# Tuning a minibinder against a winged helix-turn-helix regulator

The target is a winged helix-turn-helix transcriptional regulator from Eubacteriales, or possibly one domain of it: MMMNGHGLDISVEAYREAAKELDRVWSRLSRACGLSEGEYWALVMIREGCTTQTEISEQLSMNKQTVHSALKQLIRRGIVRLETQPGNLRVKEIVLTEAGESFTEKYVDTMMDIEERVWNELTKAERREMIRASQKYNRLLKKALEQYFES

The starting design is a 90-residue minibinder: MSSRRDDDDDDEEDDEEDELAAELRRLLRLLKRLVNAIYAEIRRILRALYFSAIGSGDPVAAAAIARLYQRAKANQKSARDEIDEELRAI

A model of the two together, with the target as the first chain:
């Protein structure tokens, strides 16, 4: 199967390759910040206001072990710390350190602004269709997998 | 279908709407960052007051401060969720 500049390959293999290319882009950006992808996205969620590992895991659709590993590295690097919450000893609150605030502003806030700018370089129709098609595909795939595991 | 054709004027109106929406999204994201920063500072202060009350042997004050801490968390989440809803509506 060959892709060329004049014809769009619409196979599932072409879709997988496009998804892998996007993963490589984000992996390279994360490494430029000195972070793994897990650390980068955990920090994005913390910047968005998540204060617990459970919230981050839910928002990223990542298992708790993967989130825990990312937080452990962010703690080791002095970017975040865990604090015992007043009156709730079972849940630790994730808190950016002073160094973590500066780091996040320099790298994470900048990348989020760049992503918004790039998103707006797409036409309104392109943005609409990407969202619609992705939501439909996700629903269809989720349904097929549920049916497979229930049989 | 012929009813789906856009002309130059329609394209310009769509571009202006996109620019306005992008500016509003930027402002809402900045507001969310500000909300998160304010509530983080409030919780930091309440946490310090809580442990000071514990160290002073004042469990009534500590319990009251812990309730204020949980209220601050709930208020931050509510504000964040409302801003996120507005972002999705734009």
């Amino acid at each position: 199967m060959m892709m060329n500049g004049h014809g769009l390959d619409i196979s599932v293999e072409a879709y997988r390759e496009a998804a892998k290319e996007l993963d490589r882009v984000w992996s390279r950006l994360s490494r430029a910040c000195g972070l793994s992808e897990g650390e980068y996205w955990a920090l994005v969620m913390i910047r968005e206001g998540c204060t617990t590992q459970t919230e981050i895991s839910e928002q990223l659709s990542m298992n708790k072990q993967t989130v825990h590993s990312a937080l452990k590295q962010l703690i080791r690097r002095g970017i975040v710390r865990l604090e015992t919450q007043p009156g709730n000893l079972r849940v630790k609150e994730i808190v950016l350190t002073e160094a973590g605030e500066s780091f996040t502003e320099k790298y994470v806030d900048t990348m989020m602004d760049i992503e918004e700018r790039v998103w707006n370089e797409l036409t309104k129709a392109e943005r609409r269709e990407m969202i619609r098609a992705s939501q439909k595909y996700n629903r269809l795939l989720k349904k097929a997998l549920e049916q497979y595991f229930e049989s | 279908m012929s009813s789906r054709r856009d002309d130059d004027d329609d394209d310009e109106e769509d571009d202006e709407e996109d620019e306005l929406a992008a500016e509003l999204r930027r402002l809402l994201r900045l507001l969310k960052r500000l909300v998160n920063a304010i509530y983080a500072e409030i919780r930091r202060i309440l946490r310090a007051l809580y442990f000071s009350a514990i160290g002073s042997g004042d469990p009534v004050a500590a319990a009251a401060i812990a309730r204020l801490y949980q209220r601050a968390k709930a208020n931050q989440k509510s504000a964040r969720d409302e801003i996120d809803e507005e972002l999705r509506a734009i």

The binder's first helix runs past charged target helix residues, including Glu48, Glu116 and Lys124, and reaches strand residues Glu83 and Glu93. Its second helix meets target loops at Gly49 and Pro86.

All structures and outcomes here are computed predictions about the interface, not measurements. Each trial mutates the current lead, initially the starting design.

## Trial 1: K32N, Y69L

Binder Lys32 forms a salt bridge with target Glu48. Tyr69, on the binder's second helix, touches target Gln85 and Pro86 and hydrogen-bonds to Glu93. Do these mutations leave binding better or worse?

Prediction: Worse. Asn32 makes no lasting contact, and Leu69 keeps only target Pro86. Losing the charge pair, the aromatic ring or both may be responsible.

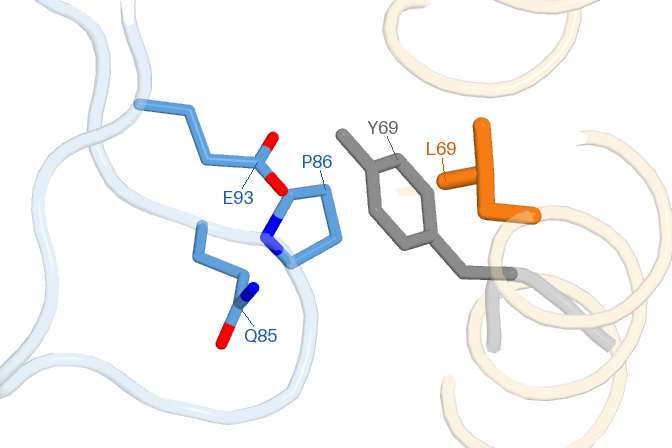
Y69L, with the old side chain gray, the new one orange, and target Gln85, Pro86 and Glu93 blue. Here and below, any dashes link polar atoms that lie close in one sampled model; the text follows the consensus of the predictions, so the two can differ.

## Trial 2: R25E, R47H

Binder Arg25 grazes target Glu116, while binder Arg47 pairs with target Glu83 and contacts Thr84 and Pro86. Should this variant bind worse?

Prediction: No, about the same. His47 keeps all three partners, with a hydrogen bond apparently standing in for the salt bridge. Glu25 sits near the like-charged target Glu116.

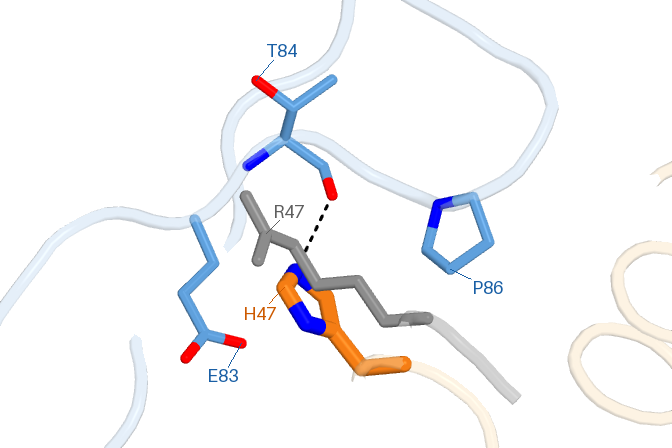
R47H beside target Glu83, Thr84 and Pro86.

## Trial 3: A22N, F51G, Q76M

Binder Ala22 only brushes target Glu116 and Asn120, as Phe51 does Thr84 and Gln76 does Gly49. Is this variant a stronger or weaker candidate?

Prediction: Neither, it seems. Asn22 settles against target Asn120, Gly51 loses contact, and Met76 stays marginal. The original contacts probably contribute little.

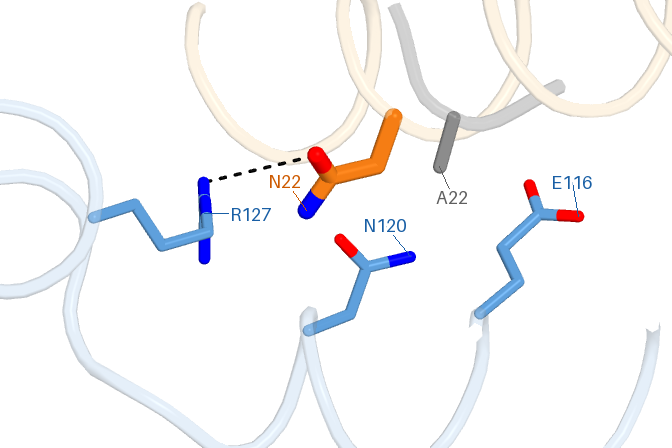
A22N near target Glu116, Asn120 and Arg127.

## Trial 4: N36Y, A37K

On the binder's first helix, Asn36 hydrogen-bonds to the backbone of target Arg47 and Glu48, while Ala37 has no steady partner. Do these mutations improve binding?

Prediction: Yes, and this becomes the current lead. Tyr36 lies against target Arg47 and Leu96. Lys37, though near target Arg47's positive charge, touches Glu101 and pairs with Glu105. Added packing and charge pairing may both help.

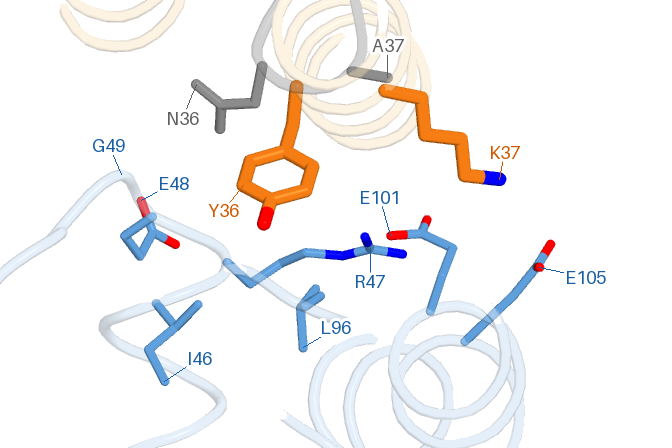
N36Y and A37K among target Arg47, Leu96, Glu101 and Glu105.

## Trial 5: R29G, K73V

Binder Arg29 pairs with target Asp113 and contacts Met112 and Glu116. Binder Lys73 pairs with target Glu93. Does binding get better or worse?

Prediction: Worse. Neither replacement holds a contact, probably for lack of reach, and glycine may also loosen the helix.

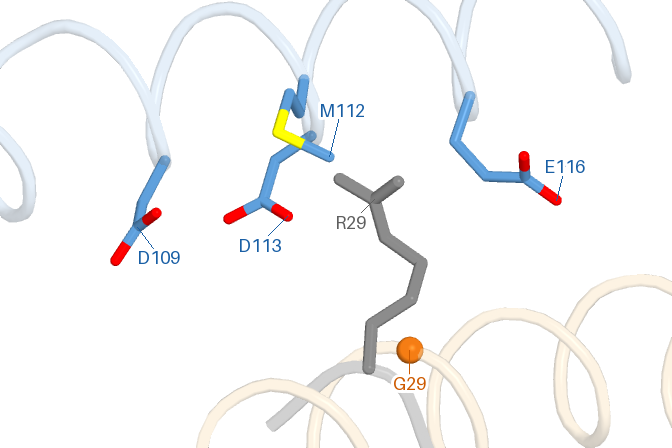
R29G beside target Met112, Asp113 and Glu116.

## Trial 6: R29F, Y50S

Binder Arg29 faces that same acidic patch, and binder Tyr50 rests on target Pro86 and Gly87. Should this variant bind worse than the current lead?

Prediction: Yes, far worse. No reliable bound arrangement emerges, so contacts cannot explain the result. Removing both a complementary charge and a ring against the loop is a plausible cause.

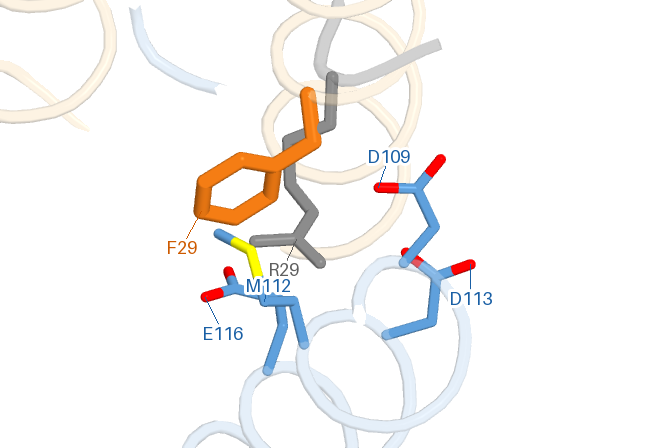
R29F with target Met112, Asp113 and Glu116.

## Trial 7: R29E, K73V

Binder Arg29 and Lys73 form salt bridges with target Asp113 and Glu93, respectively. Would these replacements make a stronger or weaker candidate?

Prediction: Weaker, it seems. Glu29 lies near target Glu48, suggesting repulsion, and Val73 has no steady partner. Because trial 5 shares K73V, neither trial isolates position 29.

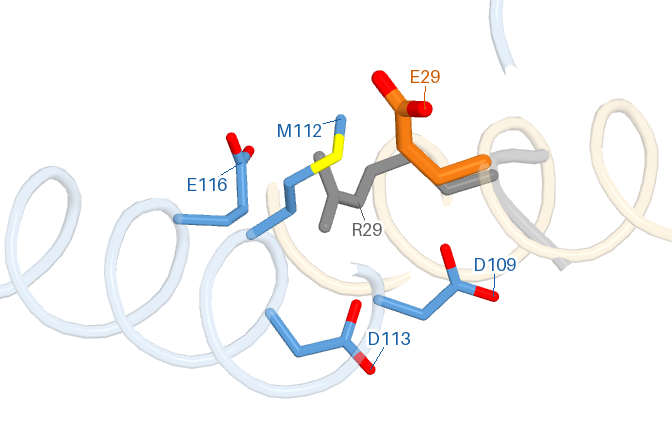
R29E with target Met112, Asp113 and Glu116.

## Trial 8: D18Y, K32L

Binder Asp18 pairs with target Arg127, and binder Lys32 with target Glu48. Is this variant an improvement?

Prediction: No, a regression. Tyr18 hydrogen-bonds to target Trp119, Asn120 and Arg127, but Leu32 loses contact. The new bonds apparently cannot make up for the lost salt bridges.

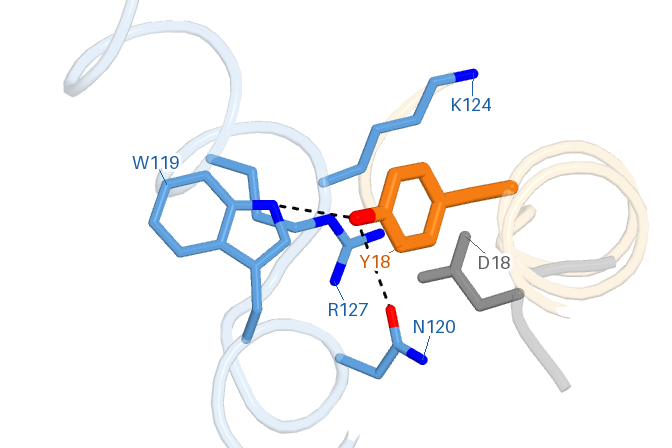
D18Y near target Trp119, Asn120 and Arg127.

## Trial 9: Y69F, K73L

On the binder's second helix, Tyr69 touches target Pro86 and hydrogen-bonds to Glu93, which also pairs with binder Lys73. Is binding better or worse after these mutations?

Prediction: Better, and both are carried forward. Phe69 nestles against target Gln85 and Pro86, and Leu73 against target Thr51. Binder Arg43 takes over pairing with Glu93. Nonpolar packing may suit these loops while another residue satisfies the acid.

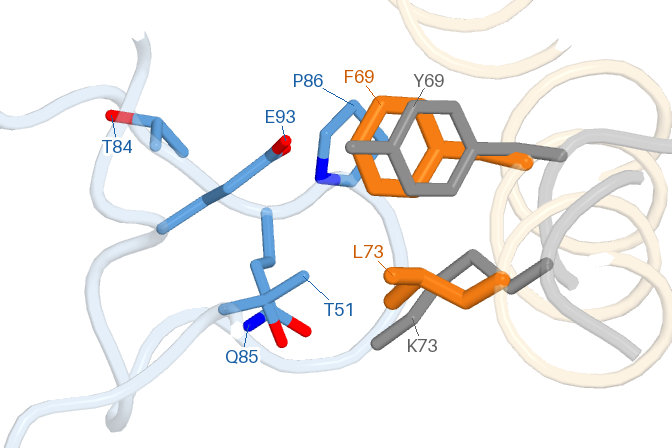
Y69F and K73L among target Thr51, Gln85, Pro86 and Glu93.

## Trial 10: D9E, R33Y, Y50W

Binder Asp9 has no steady partner, Arg33 pairs with target Asp109 and Asp113, and binder Tyr50 touches target Pro86. Should this variant bind worse?

Prediction: No, better, making it the current lead. Tyr33 lies against target Arg47 and hydrogen-bonds to Glu105. Trp50 covers target Thr84, Pro86 and Leu89, while binder Glu9 stays unengaged. Broader aromatic packing likely helps, though no mutation is tested alone.

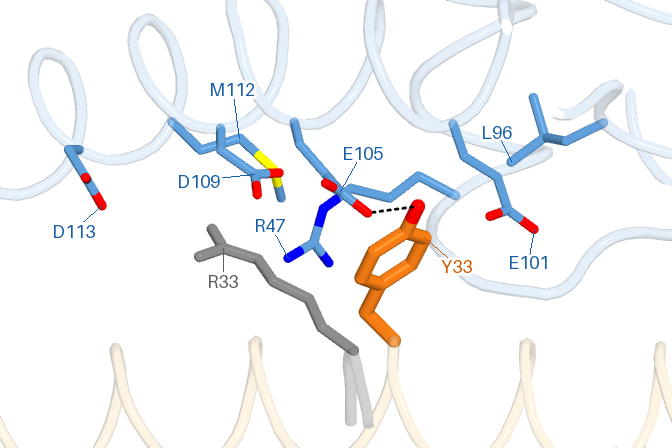
R33Y among target Arg47, Glu105, Asp109 and Asp113.

## Trial 11: K37R, R47A

Binder Lys37 pairs with target Glu105. Binder Arg47 now pairs with target Glu93 and contacts Glu83 and Thr84. Is this a stronger or weaker candidate?

Prediction: Much weaker, it seems. Arg37 merely grazes target Glu101, and Ala47 target Pro86. Alanine is probably too short, and keeping the charge at position 37 does not preserve its salt bridge.

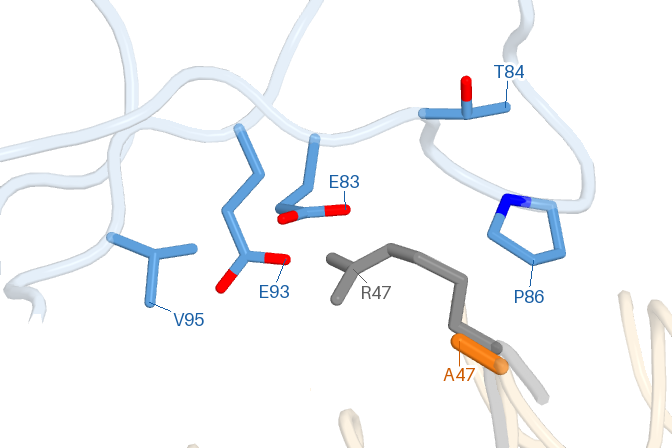
R47A beside target Glu83, Thr84, Pro86 and Glu93.

## Trial 12: Y36D, F69L

Binder Tyr36 touches target Leu96 and hydrogen-bonds to its backbone. Binder Phe69 rests on target Gln85 and Pro86. Does this variant improve binding?

Prediction: No, it is a large regression. The binder cannot be placed with confidence, leaving its contacts unknown. One or both rings may serve as anchors.

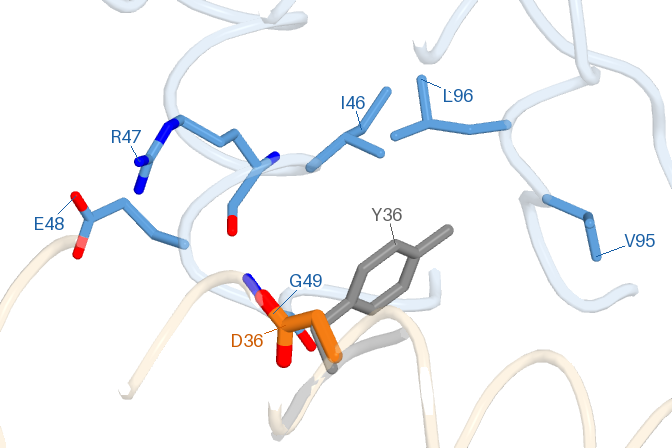
Y36D, overlaid on the earlier design's pose, near target Arg47, Val95 and Leu96.

## Trial 13: Y33R, K37A

Binder Tyr33 and Lys37 both engage target Glu105, and the tyrosine also touches target Arg47. Do these mutations leave binding better or worse?

Prediction: Worse. Arg33 regains target Asp109 but sits near target Arg47, and Ala37 loses contact. Repulsion and the release of Glu105 may both contribute.

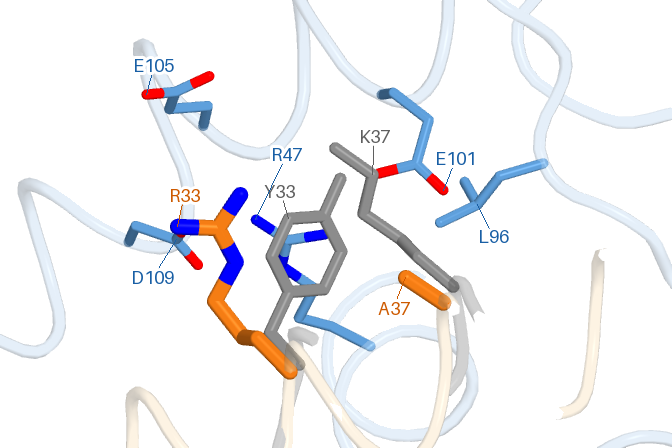
Y33R and K37A near target Arg47, Glu105 and Asp109.

## Trial 14: R47Q, Q70E

Binder Arg47 engages target Glu83, Thr84 and Glu93. Binder Gln70 hydrogen-bonds to target Gln85 and the Pro86 backbone. Should this variant bind worse?

Prediction: Yes, far worse. Gln47 keeps target Glu83 and Thr84 but not Glu93, and Glu70 lets go of the loop. Since histidine is tolerated at position 47 in an earlier lead, Q70E may matter considerably, but the effects are not separated.

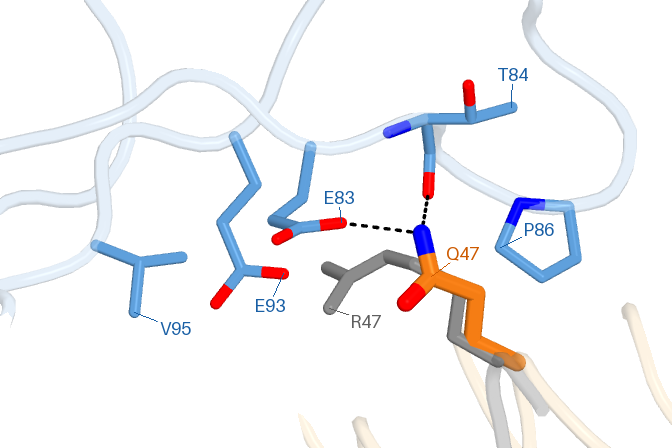
R47Q beside target Glu83, Thr84 and Glu93.

## Trial 15: D14G, I65V

Binder Asp14 pairs with target Lys124, while binder Ile65 has no steady partner. Would this be a stronger or weaker candidate?

Prediction: Neither; it seems equivalent, and the current lead stays. Gly14 hardly reaches target Lys124, and Val65 remains unengaged. This outlying salt bridge appears dispensable.

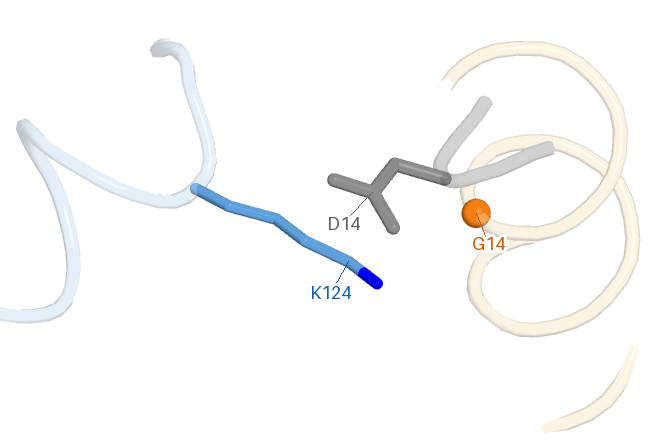
D14G beside target Lys124.

## Trial 16: R25V, R43V, L73V

Binder Arg25 and Arg43 pair with target Glu116 and Glu93, respectively, and binder Leu73 touches target Thr51. Are the valines an improvement?

Prediction: No, a large regression. Val25 only brushes target Glu116, and the other two lose contact. Valine probably lacks the reach, and its branched shape suits helices poorly.

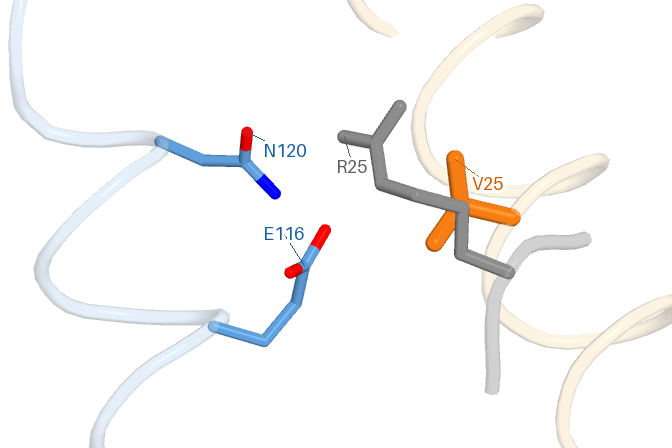
R25V near target Glu116 and Asn120.

## The resulting design

The best design comes from trial 10 and is predicted to bind far better than the start, with a confidently modelled interface. It carries D9E, R33Y, N36Y, A37K, Y50W, Y69F and K73L.

Its sequence is: MSSRRDDDEDDEEDDEEDELAAELRRLLRLLKYLVYKIYAEIRRILRALWFSAIGSGDPVAAAAIARLFQRALANQKSARDEIDEELRAI

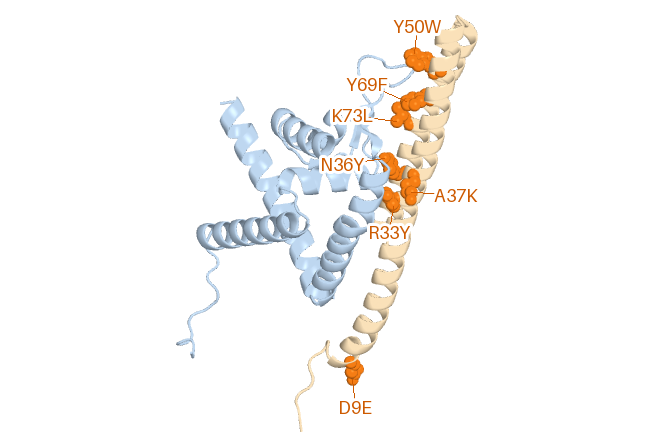
The final complex, with the target pale blue, the binder pale orange and the mutated side chains as orange spheres.

## What this target wants

Because mutations come in groups, individual roles are inferred. The predictions favor aromatic packing in two places: binder Tyr33 and Tyr36 around target Arg47, Leu96 and Glu105, and binder Trp50 and Phe69 on the target's Pro86 loop. Binder Gln70 adds hydrogen bonds to that loop, and Leu73 supplies nonpolar contact with target Thr51.

They also favor long, positive side chains facing the target's acids. Naming the binder first, these are Arg25 with Glu116, Arg29 with Asp113 and Glu116, Lys32 with Glu48, Lys37 with Glu105, and Arg43 and Arg47 with Glu93.

The predictions disfavor variants that shrink the aromatic anchors, strip the central positive side chains, or put acids at binder positions 29, 36 or 70. Binder positions 14, 22, 51, 65 and 76 appear more forgiving of the changes tried.